The target is coenzyme PQQ synthesis protein D (PqqD) from Streptomyces.

Target sequence: MAAPHPFGPEAVPRRSMSARMRKFRGKLIVANGPHAVELDEIGTFVFKRVDGQATVQGIAEQLAAEYDVSVQVAAEDIGELLADLAGSGVVEATAP

Starting nanobody, numbered sequentially rather than by an antibody scheme: EVQLVESGGGLVRAGGSLRLSCAASLRTYFARFYTRGWFRQDPGKEREFVAAIRWGDGSTSYPDSVKGRFTISKDNARNAVYLQMNNLKPEDTAVYYCAVKIIRRGGAGEYAYWGQGTQVTVSS

In silico complex, binder last:
């Protein structure tokens, strides 16, 4: 089910300069032009930490400290979200 | 928006079986952060926990009232959970709801997303 993507544990994601955020009905919506993604509580936690400095592994460690999942599970799920957000132009990987 | 859709309810004689299904209609990025559960409710009463399955490791839990008779299972590919209900009794009559809870450290949390429910009626 996991497609290949650039957001492995050592990847450093950053927000696209064109990305916009807004809150709607208590949920965070992130968008780039016509491409919008609604984020739940966990997706919001992750997106707030996408800053071009933290690695996927680092974000996963923070997520595992808050939720009862392993760091490995967190990192895998973060990678899948970021790949979809990258497909929508909301995030991008930086060079390591 | 998360939508949970239950199916498989109906009328069955005591001693019979039913299998309930619950499908999610949207992609969930963090499915392994969730526990899926089944609850039931008679009119005018509080909802009663029936079964739960932790998505990540498949561990299950049941109250004594259904243990040994009900089995929860999951299908990762379809993002669905099932409740196999065997040896049904009239007191199992209720509306059955599926639900989703996020697993926080320390075990605390509430079921945040609920289906519309499916009626199960067990006649004597």
């Amino acid at each position: 089910m996991a497609a290949p993507h650039p957001f492995g544990p050592e990847a450093v994601p950053r927000r696209s300069m064109s990305a916009r955020m807004r809150k709607f009905r208590g949920k965070l919506i992130v968008a780039n032009g016509p491409h919008a993604v609604e984020l739940d509580e966990i997706g919001t936690f992750v997106f707030k930490r996408v800053d071009g400095q933290a690695t996927v592994q680092g974000i996963a460690e923070q997520l595992a400290a808050e939720y009862d999942v392993s760091v490995q599970v967190a990192a895998e799920d973060i990678g899948e979200l970021l790949a979809d957000l990258a497909g929508s132009g909301v995030v991008e990987a930086t060079a390591p | 928006e998360v939508q949970l859709v239950e199916s498989g309810g109906g009328l069955v004689r005591a001693g019979g079986s039913l299998r309930l299904s619950c499908a999610a209609s949207l992609r969930t990025y963090f499915a392994r952060f969730y526990t899926r559960g089944w609850f039931r409710q008679d009119p005018g009463k509080e909802r009663e926990f029936v079964a739960a399955i932790r998505w990540g490791d498949g561990s299950t839990s049941y109250p004594d009232s259904v243990k040994g008779r009900f089995t929860i299972s999951k299908d990762n590919a379809r993002n669905a959970v099932y409740l196999q209900m065997n040896n049904l009794k009239p007191e199992d009559t209720a509306v059955y709801y599926c639900a989703v809870k996020i697993i926080r450290r320390g075990g605390a949390g509430e079921y945040a997303y609920w289906g519309q429910g499916t009626q199960v009626t067990v006649s004597s």

All structures and effects on binding described here come from computation, not from experiment.

The first candidate makes the substitutions F33->Y/R54->L in the starting nanobody, which serves as the baseline. F33, in CDR1, nestles among the target's I42, L63, Y67, V69, A74 and D77, while R54, in CDR2, forms a salt bridge with target D68. The predicted effect on binding is to reduce it. Y33 hydrogen-bonds to D77 but loses A74, L54 makes no steady contact, and the binder's F30 and R32 give up some of theirs. The added hydroxyl may crowd the pocket, though the lost salt bridge could also be responsible.

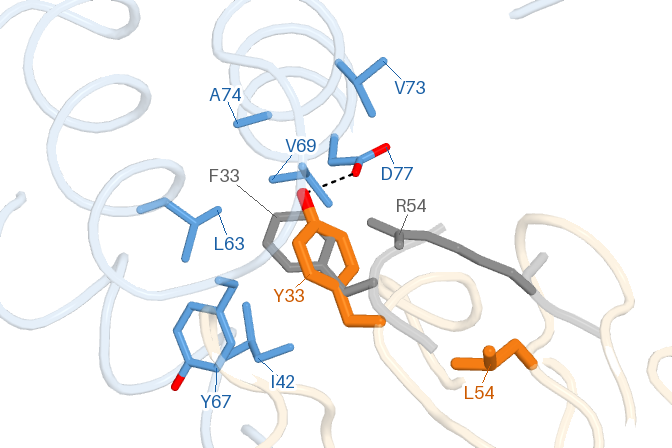
Position 33 in F33->Y/R54->L, near target I42, Y67 and D77, with the old side chain gray, the new one orange and target residues blue. Only one of the repeated predictions is pictured each time, with dashes for its possible hydrogen bonds; a bond that most other predictions lack is treated as absent in the text.

The next candidate, F33->V/Y34->N, changes the same phenylalanine along with its CDR1 neighbor, which hydrogen-bonds to target D40. All told, this variant is predicted to bind far more weakly than the baseline. It yields no reliable model of the complex, so its contacts cannot be read. Valine is plausibly too short to fill the pocket, but the two substitutions cannot be separated here.

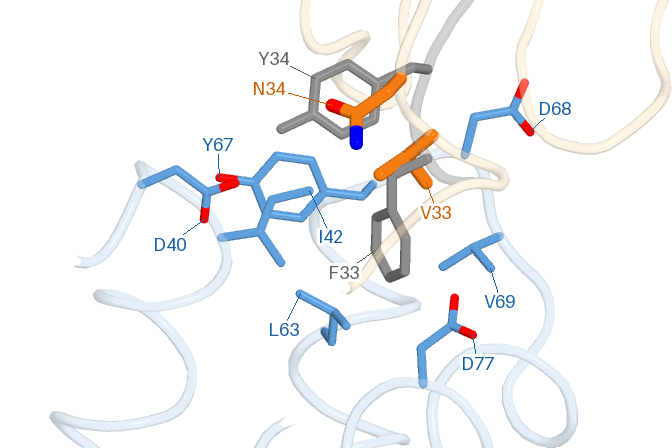
F33->V/Y34->N, shown with target D40, I42, L63 and Y67.

R27->L/Y34->R alters two CDR1 residues that engage target aspartates: R27 through a salt bridge with D84, and Y34 through its hydrogen bond to D40. Introducing the pair leaves predicted affinity about the same. L27 has no lasting contact, while R34 forms a salt bridge with D40. One ion pair may offset the other, or neither may matter much. The baseline stands.

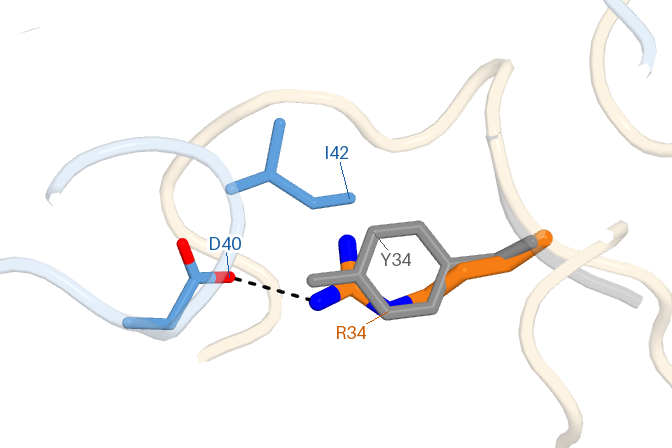
Y34->R beside target D40 and I42.

F33->L changes only the ring that sits between target I42, L63, Y67 and V69. This variant is expected to bind less strongly than the baseline. Its placement on the target is uncertain, leaving no contacts to compare. Since leucine is also hydrophobic, the pocket probably needs the size and flat shape of phenylalanine as well.

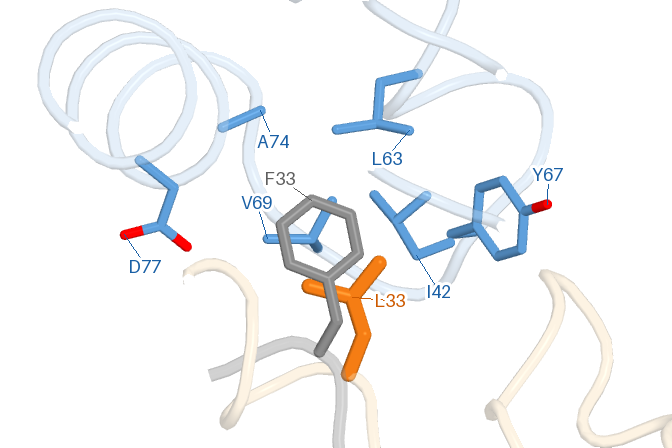
F33->L among target I42, L63, Y67 and V69.

In Y29->W/G107->D, the CDR1 tyrosine lies against L81 and D84 on a target helix and hydrogen-bonds to D84, whereas G107, in CDR3, has no steady contact. For this nanobody, the pair helps predicted binding, and both substitutions enter the baseline. W29 keeps the tyrosine's contacts and extends to target V37 and E80, while D107 stays clear of the target. The binder's T28 gains a hydrogen bond to D40, and its R27 lets go of D84. The broader indole ring is the likelier source of the gain, although neither substitution is tested alone.

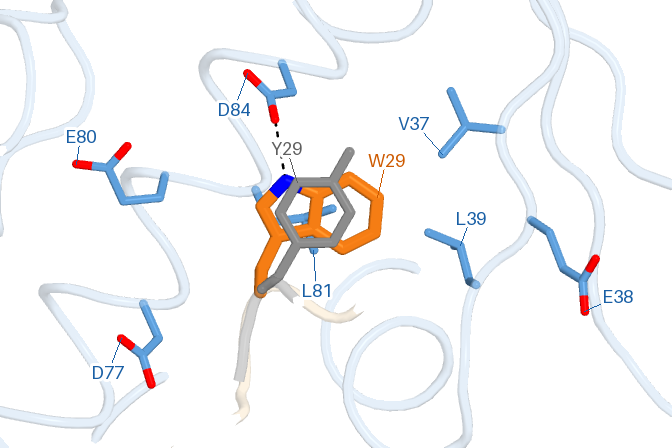
Y29->W with target V37, E80, L81 and D84.

The candidate R105->H/Y113->F turns to CDR3. In the current baseline, R105 lies along the target from A65 to D68, hydrogen-bonds to the backbone of A64, E66, Y67 and V69, and forms a salt bridge with D68. Y113 is away from the interface. What the pair does to modelled binding is essentially nothing, and it is not kept. H105 loses the salt bridge but still bonds to the backbone of A64 and Y67 and rests on E66, Y67 and D68; F113 makes no contact. A positive charge at 105 therefore seems dispensable.

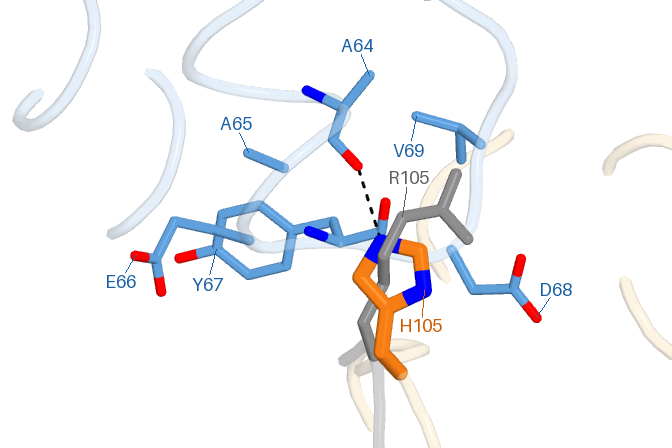
R105->H alongside the target stretch from A64 to V69.

R32->M/F33->L pairs leucine in the F33 pocket with a change to CDR1's R32, which leans on target V73 and forms salt bridges with E76 and D77. Overall, the variant is predicted to bind more weakly. M32 keeps only V73, and L33 touches I42, Y67, D68 and V69 without reaching L63, A74 or D77. Both lost charge pairing and a poorly filled pocket could contribute. Because F33->L was already unfavorable alone, the cost of methionine is unclear.

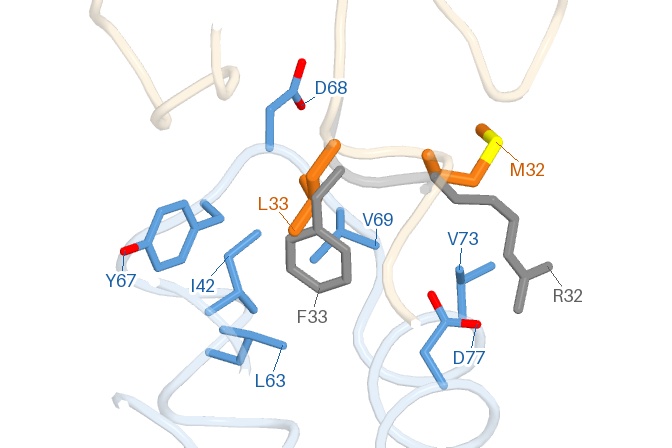
R32->M/F33->L with target I42, Y67, V69, V73 and D77.

F33->Y/R54->L now returns on the baseline containing W29 and D107, where F33 occupies the same pocket and R54 still pairs with target D68. Introducing these substitutions decreases computed affinity. As before, Y33 trades A74 for a hydrogen bond to D77, L54 leaves the target, and the binder's F30 and R32 lose I78 and E76, respectively. A new salt bridge from binder R104 to target E66 evidently does not compensate. The repeated pattern suggests that the hydroxyl disturbs the neighboring CDR1 residues, though the share owed to R54->L remains unknown.

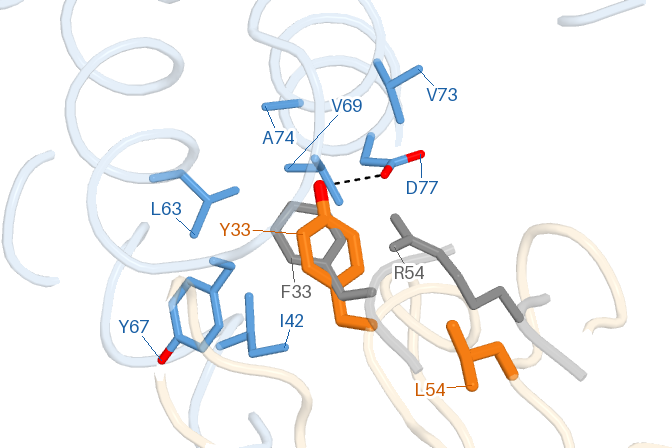
Position 33 in F33->Y/R54->L, with target L63, Y67, A74 and D77.

F33->V places a small, branched side chain where the ring spans the pocket from target I42 to A74. This variant is predicted to bind far less strongly than the baseline. V33 reaches only I42 and V69, and although the binder's F30 picks up L63, much of the pocket presumably stays empty. Valine alone is thus enough for a large penalty, which supports the idea that side-chain volume matters here.

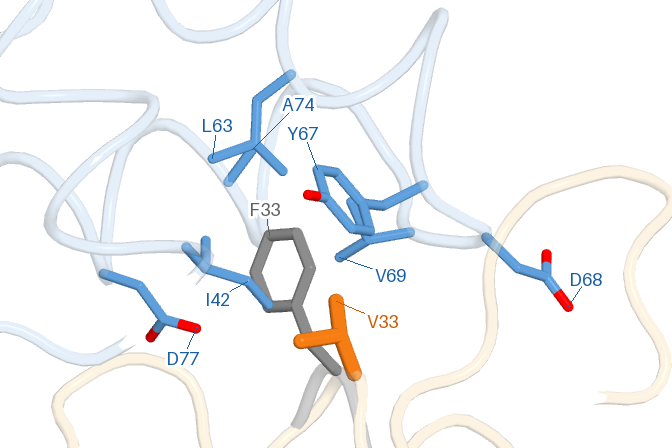
F33->V with target I42, L63, Y67, V69 and A74.

F33->G/Y113->A removes the pocket's side chain altogether and trims the CDR3 tyrosine that makes no steady target contact. The pair severely hinders predicted binding, and no dependable complex emerges. Losing the F33 ring is the likely cause, given the valine result, but an effect of A113 on the nanobody's own structure cannot be excluded.

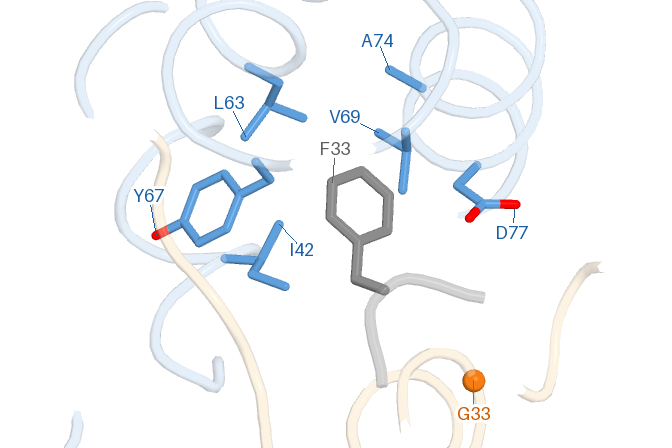
F33->G overlaid on the baseline's pose, with target I42, L63, Y67 and V69.

I102->H/I103->F changes adjacent CDR3 residues. I102 contacts target E41 and Y67, while I103 rests on D68 and shares a backbone hydrogen bond with it. The expected effect on binding is a reduction. H102 hydrogen-bonds to E41 but leaves Y67, and F103 still touches D68 but loses the backbone bond. The rings may keep CDR3 from lying closely along the target loop, and either could be responsible.

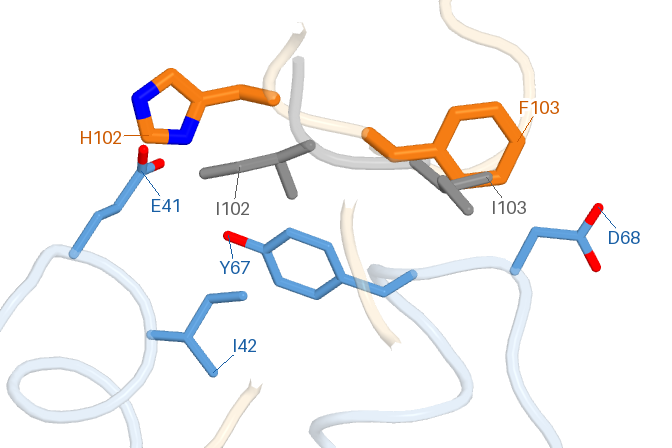
I102->H/I103->F with target E41, I42, Y67 and D68.

T28->A shortens the CDR1 threonine that has hydrogen-bonded to target D40 since W29 and D107 arrived. On balance, this variant is modelled to bind more weakly. A28 has no steady contact, and the binder's framework residue E1 now sits near the like-charged target E38. The threonine hydroxyl probably helps hold this end of CDR1 in place.

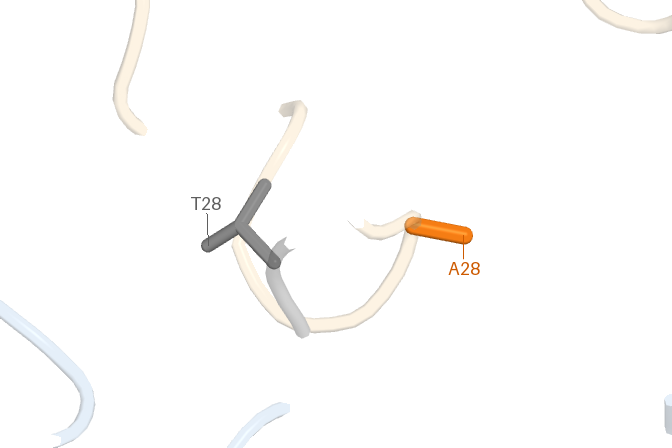
T28->A, with the earlier binder overlaid on the new pose and no target residue near enough to be drawn.

R32->Y replaces only the arginine that touches target V73 and pairs with E76 and D77. Introducing it lowers predicted affinity. Y32 retains V73 but forms neither salt bridge. With two carboxylates close together on this target helix, a positive charge appears to be worth more than an aromatic surface.

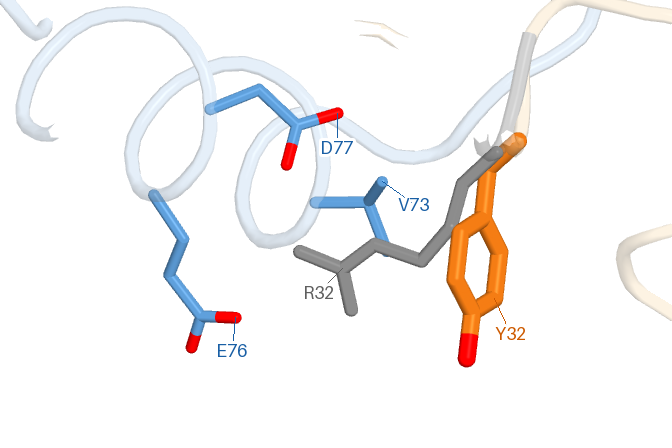
R32->Y facing target V73, E76 and D77.

R104->Y makes the same exchange in CDR3, where the arginine forms a salt bridge with target E41 and both lies against and hydrogen-bonds to Y67. This variant is predicted to bind more strongly than the baseline, and takes its place. Y104 hydrogen-bonds to E41 and stays against Y67, while the binder's R105 loosens its contact with A65 and E66. A rigid ring may suit the surface of Y67 better than a flexible arginine, with the hydroxyl still satisfying E41. Each arginine on this acidic surface has to be judged separately.

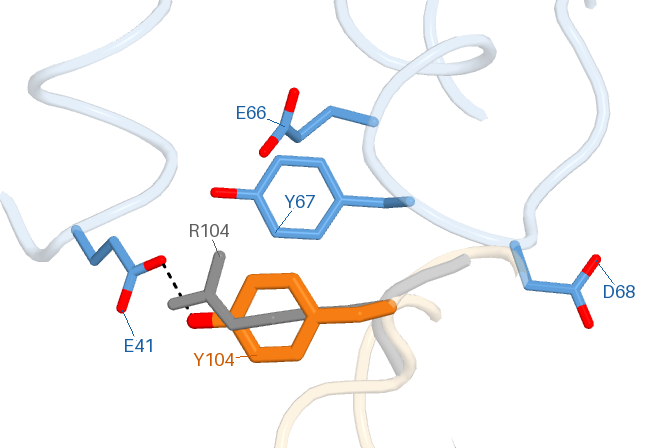
R104->Y with target E41, E66, Y67 and D68.

F30->K alters the CDR1 phenylalanine that sits between target helices, touching I42, G43, V46, D77, I78 and L81. For this nanobody, the substitution greatly hinders computed binding. The variant cannot be placed on the target with confidence. Lysine would remove the ring and put a charge among mostly nonpolar residues, a cost that nearby D77 seems unable to repay.

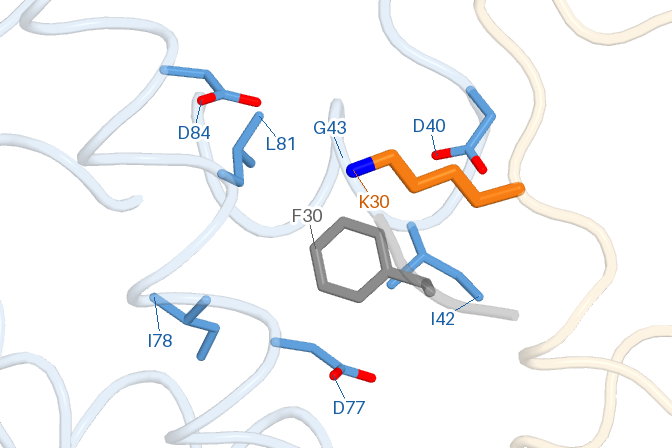
F30->K overlaid on the baseline's pose, with target I42, G43, D77, I78 and L81.

I103->S/R105->Q revisits CDR3. I103 has its side-chain and backbone contacts with target D68, while R105 forms a salt bridge with D68 and bonds to the backbone of A64, E66, Y67 and V69. What the pair does to predicted binding is improve it, so both substitutions are carried forward. S103 gives up the side-chain contact but preserves the backbone bond. Q105 loses the salt bridge and V69, keeps the other backbone bonds, and settles against E66, Y67 and D68. Smaller polar residues may let CDR3 fit the target more snugly, but neither can be credited alone.

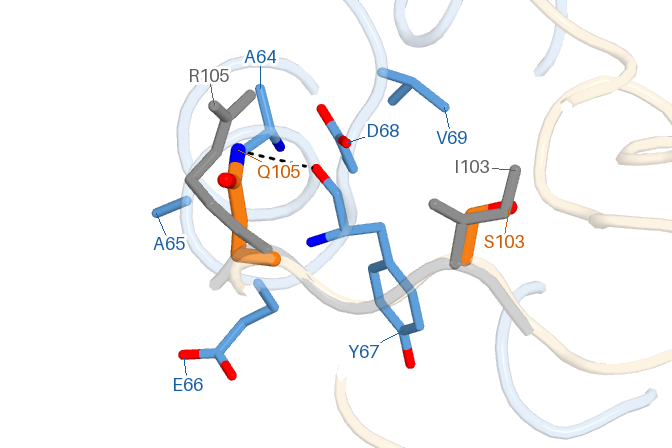
I103->S/R105->Q along the target stretch from A64 to V69.

F30->G/R32->Y removes the ring lodged among target I42, V46, I78 and L81, together with the arginine paired with E76 and D77. Taken together, these changes are expected to weaken binding greatly. No trustworthy pose results. R32->Y alone carried a smaller penalty on an earlier baseline, so emptying the F30 site probably adds substantially to the loss.

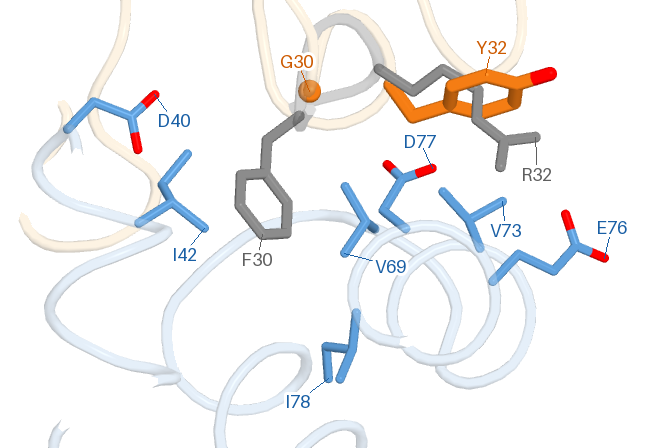
F30->G/R32->Y overlaid on the baseline's pose, with target I42, V73, E76, D77 and I78.

In W29->M/R32->N, the tryptophan covers target V37, E80, L81 and D84 and hydrogen-bonds to D84, while R32 has its usual partners, V73, E76 and D77. Introducing the pair decreases modelled affinity. M29 loses V37 and the hydrogen bond. N32 keeps V73 and hydrogen-bonds to D77 but cannot form salt bridges, and the binder's F30 slips off I78. Less coverage at 29 and the missing charge at 32 are both plausible causes.

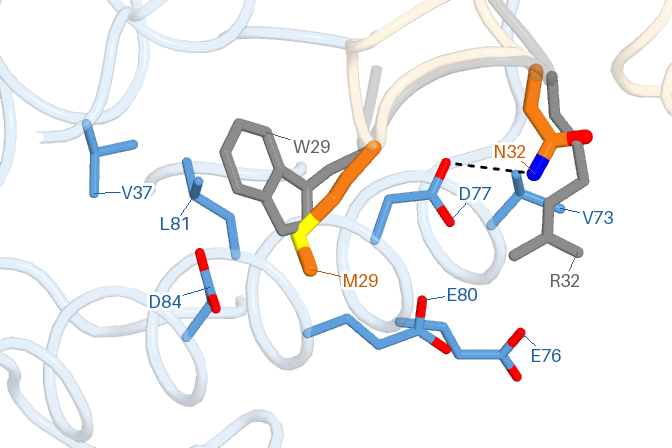
W29->M/R32->N with target V37, E76, D77, L81 and D84.

The best design overall carries Y29->W/I103->S/R104->Y/R105->Q/G107->D. It is predicted to bind far more strongly than the starting nanobody, with a confidently modelled interface.

Final sequence: EVQLVESGGGLVRAGGSLRLSCAASLRTWFARFYTRGWFRQDPGKEREFVAAIRWGDGSTSYPDSVKGRFTISKDNARNAVYLQMNNLKPEDTAVYYCAVKISYQGDAGEYAYWGQGTQVTVSS

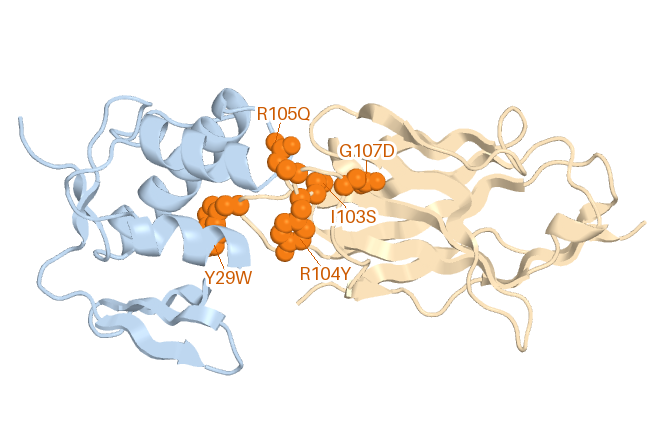
The whole final complex, with the target pale blue, the binder pale orange and the side chains that differ from the start as orange spheres.

Against this target, the predictions favor an interface built on two CDR1 phenylalanines: F30 among the target's I42, V46, I78 and L81, and F33 among its I42, L63, Y67, V69 and A74. Around them, they favor a positive charge at binder position 32 for E76 and D77, a hydroxyl at 28 for D40 and, less certainly, a broad aromatic at 29 spanning V37 to D84. R54 retains its salt bridge with target D68, though its value is never isolated.

In CDR3, the models prefer tyrosine at 104, against target Y67 and E41, flanked by the uncharged polar pair S103 and Q105, which hydrogen-bond to the target backbone between A64 and D68. They disfavor shrinking either phenylalanine, placing lysine at 30 or removing the charge at 32. Tyrosine at 33 and rings at 102 and 103 also look unfavorable, although these appear only in pairs. Acidic as the site is, the predictions reward filled hydrophobic pockets and well-placed hydrogen bonds, and do not need every acid matched with an arginine.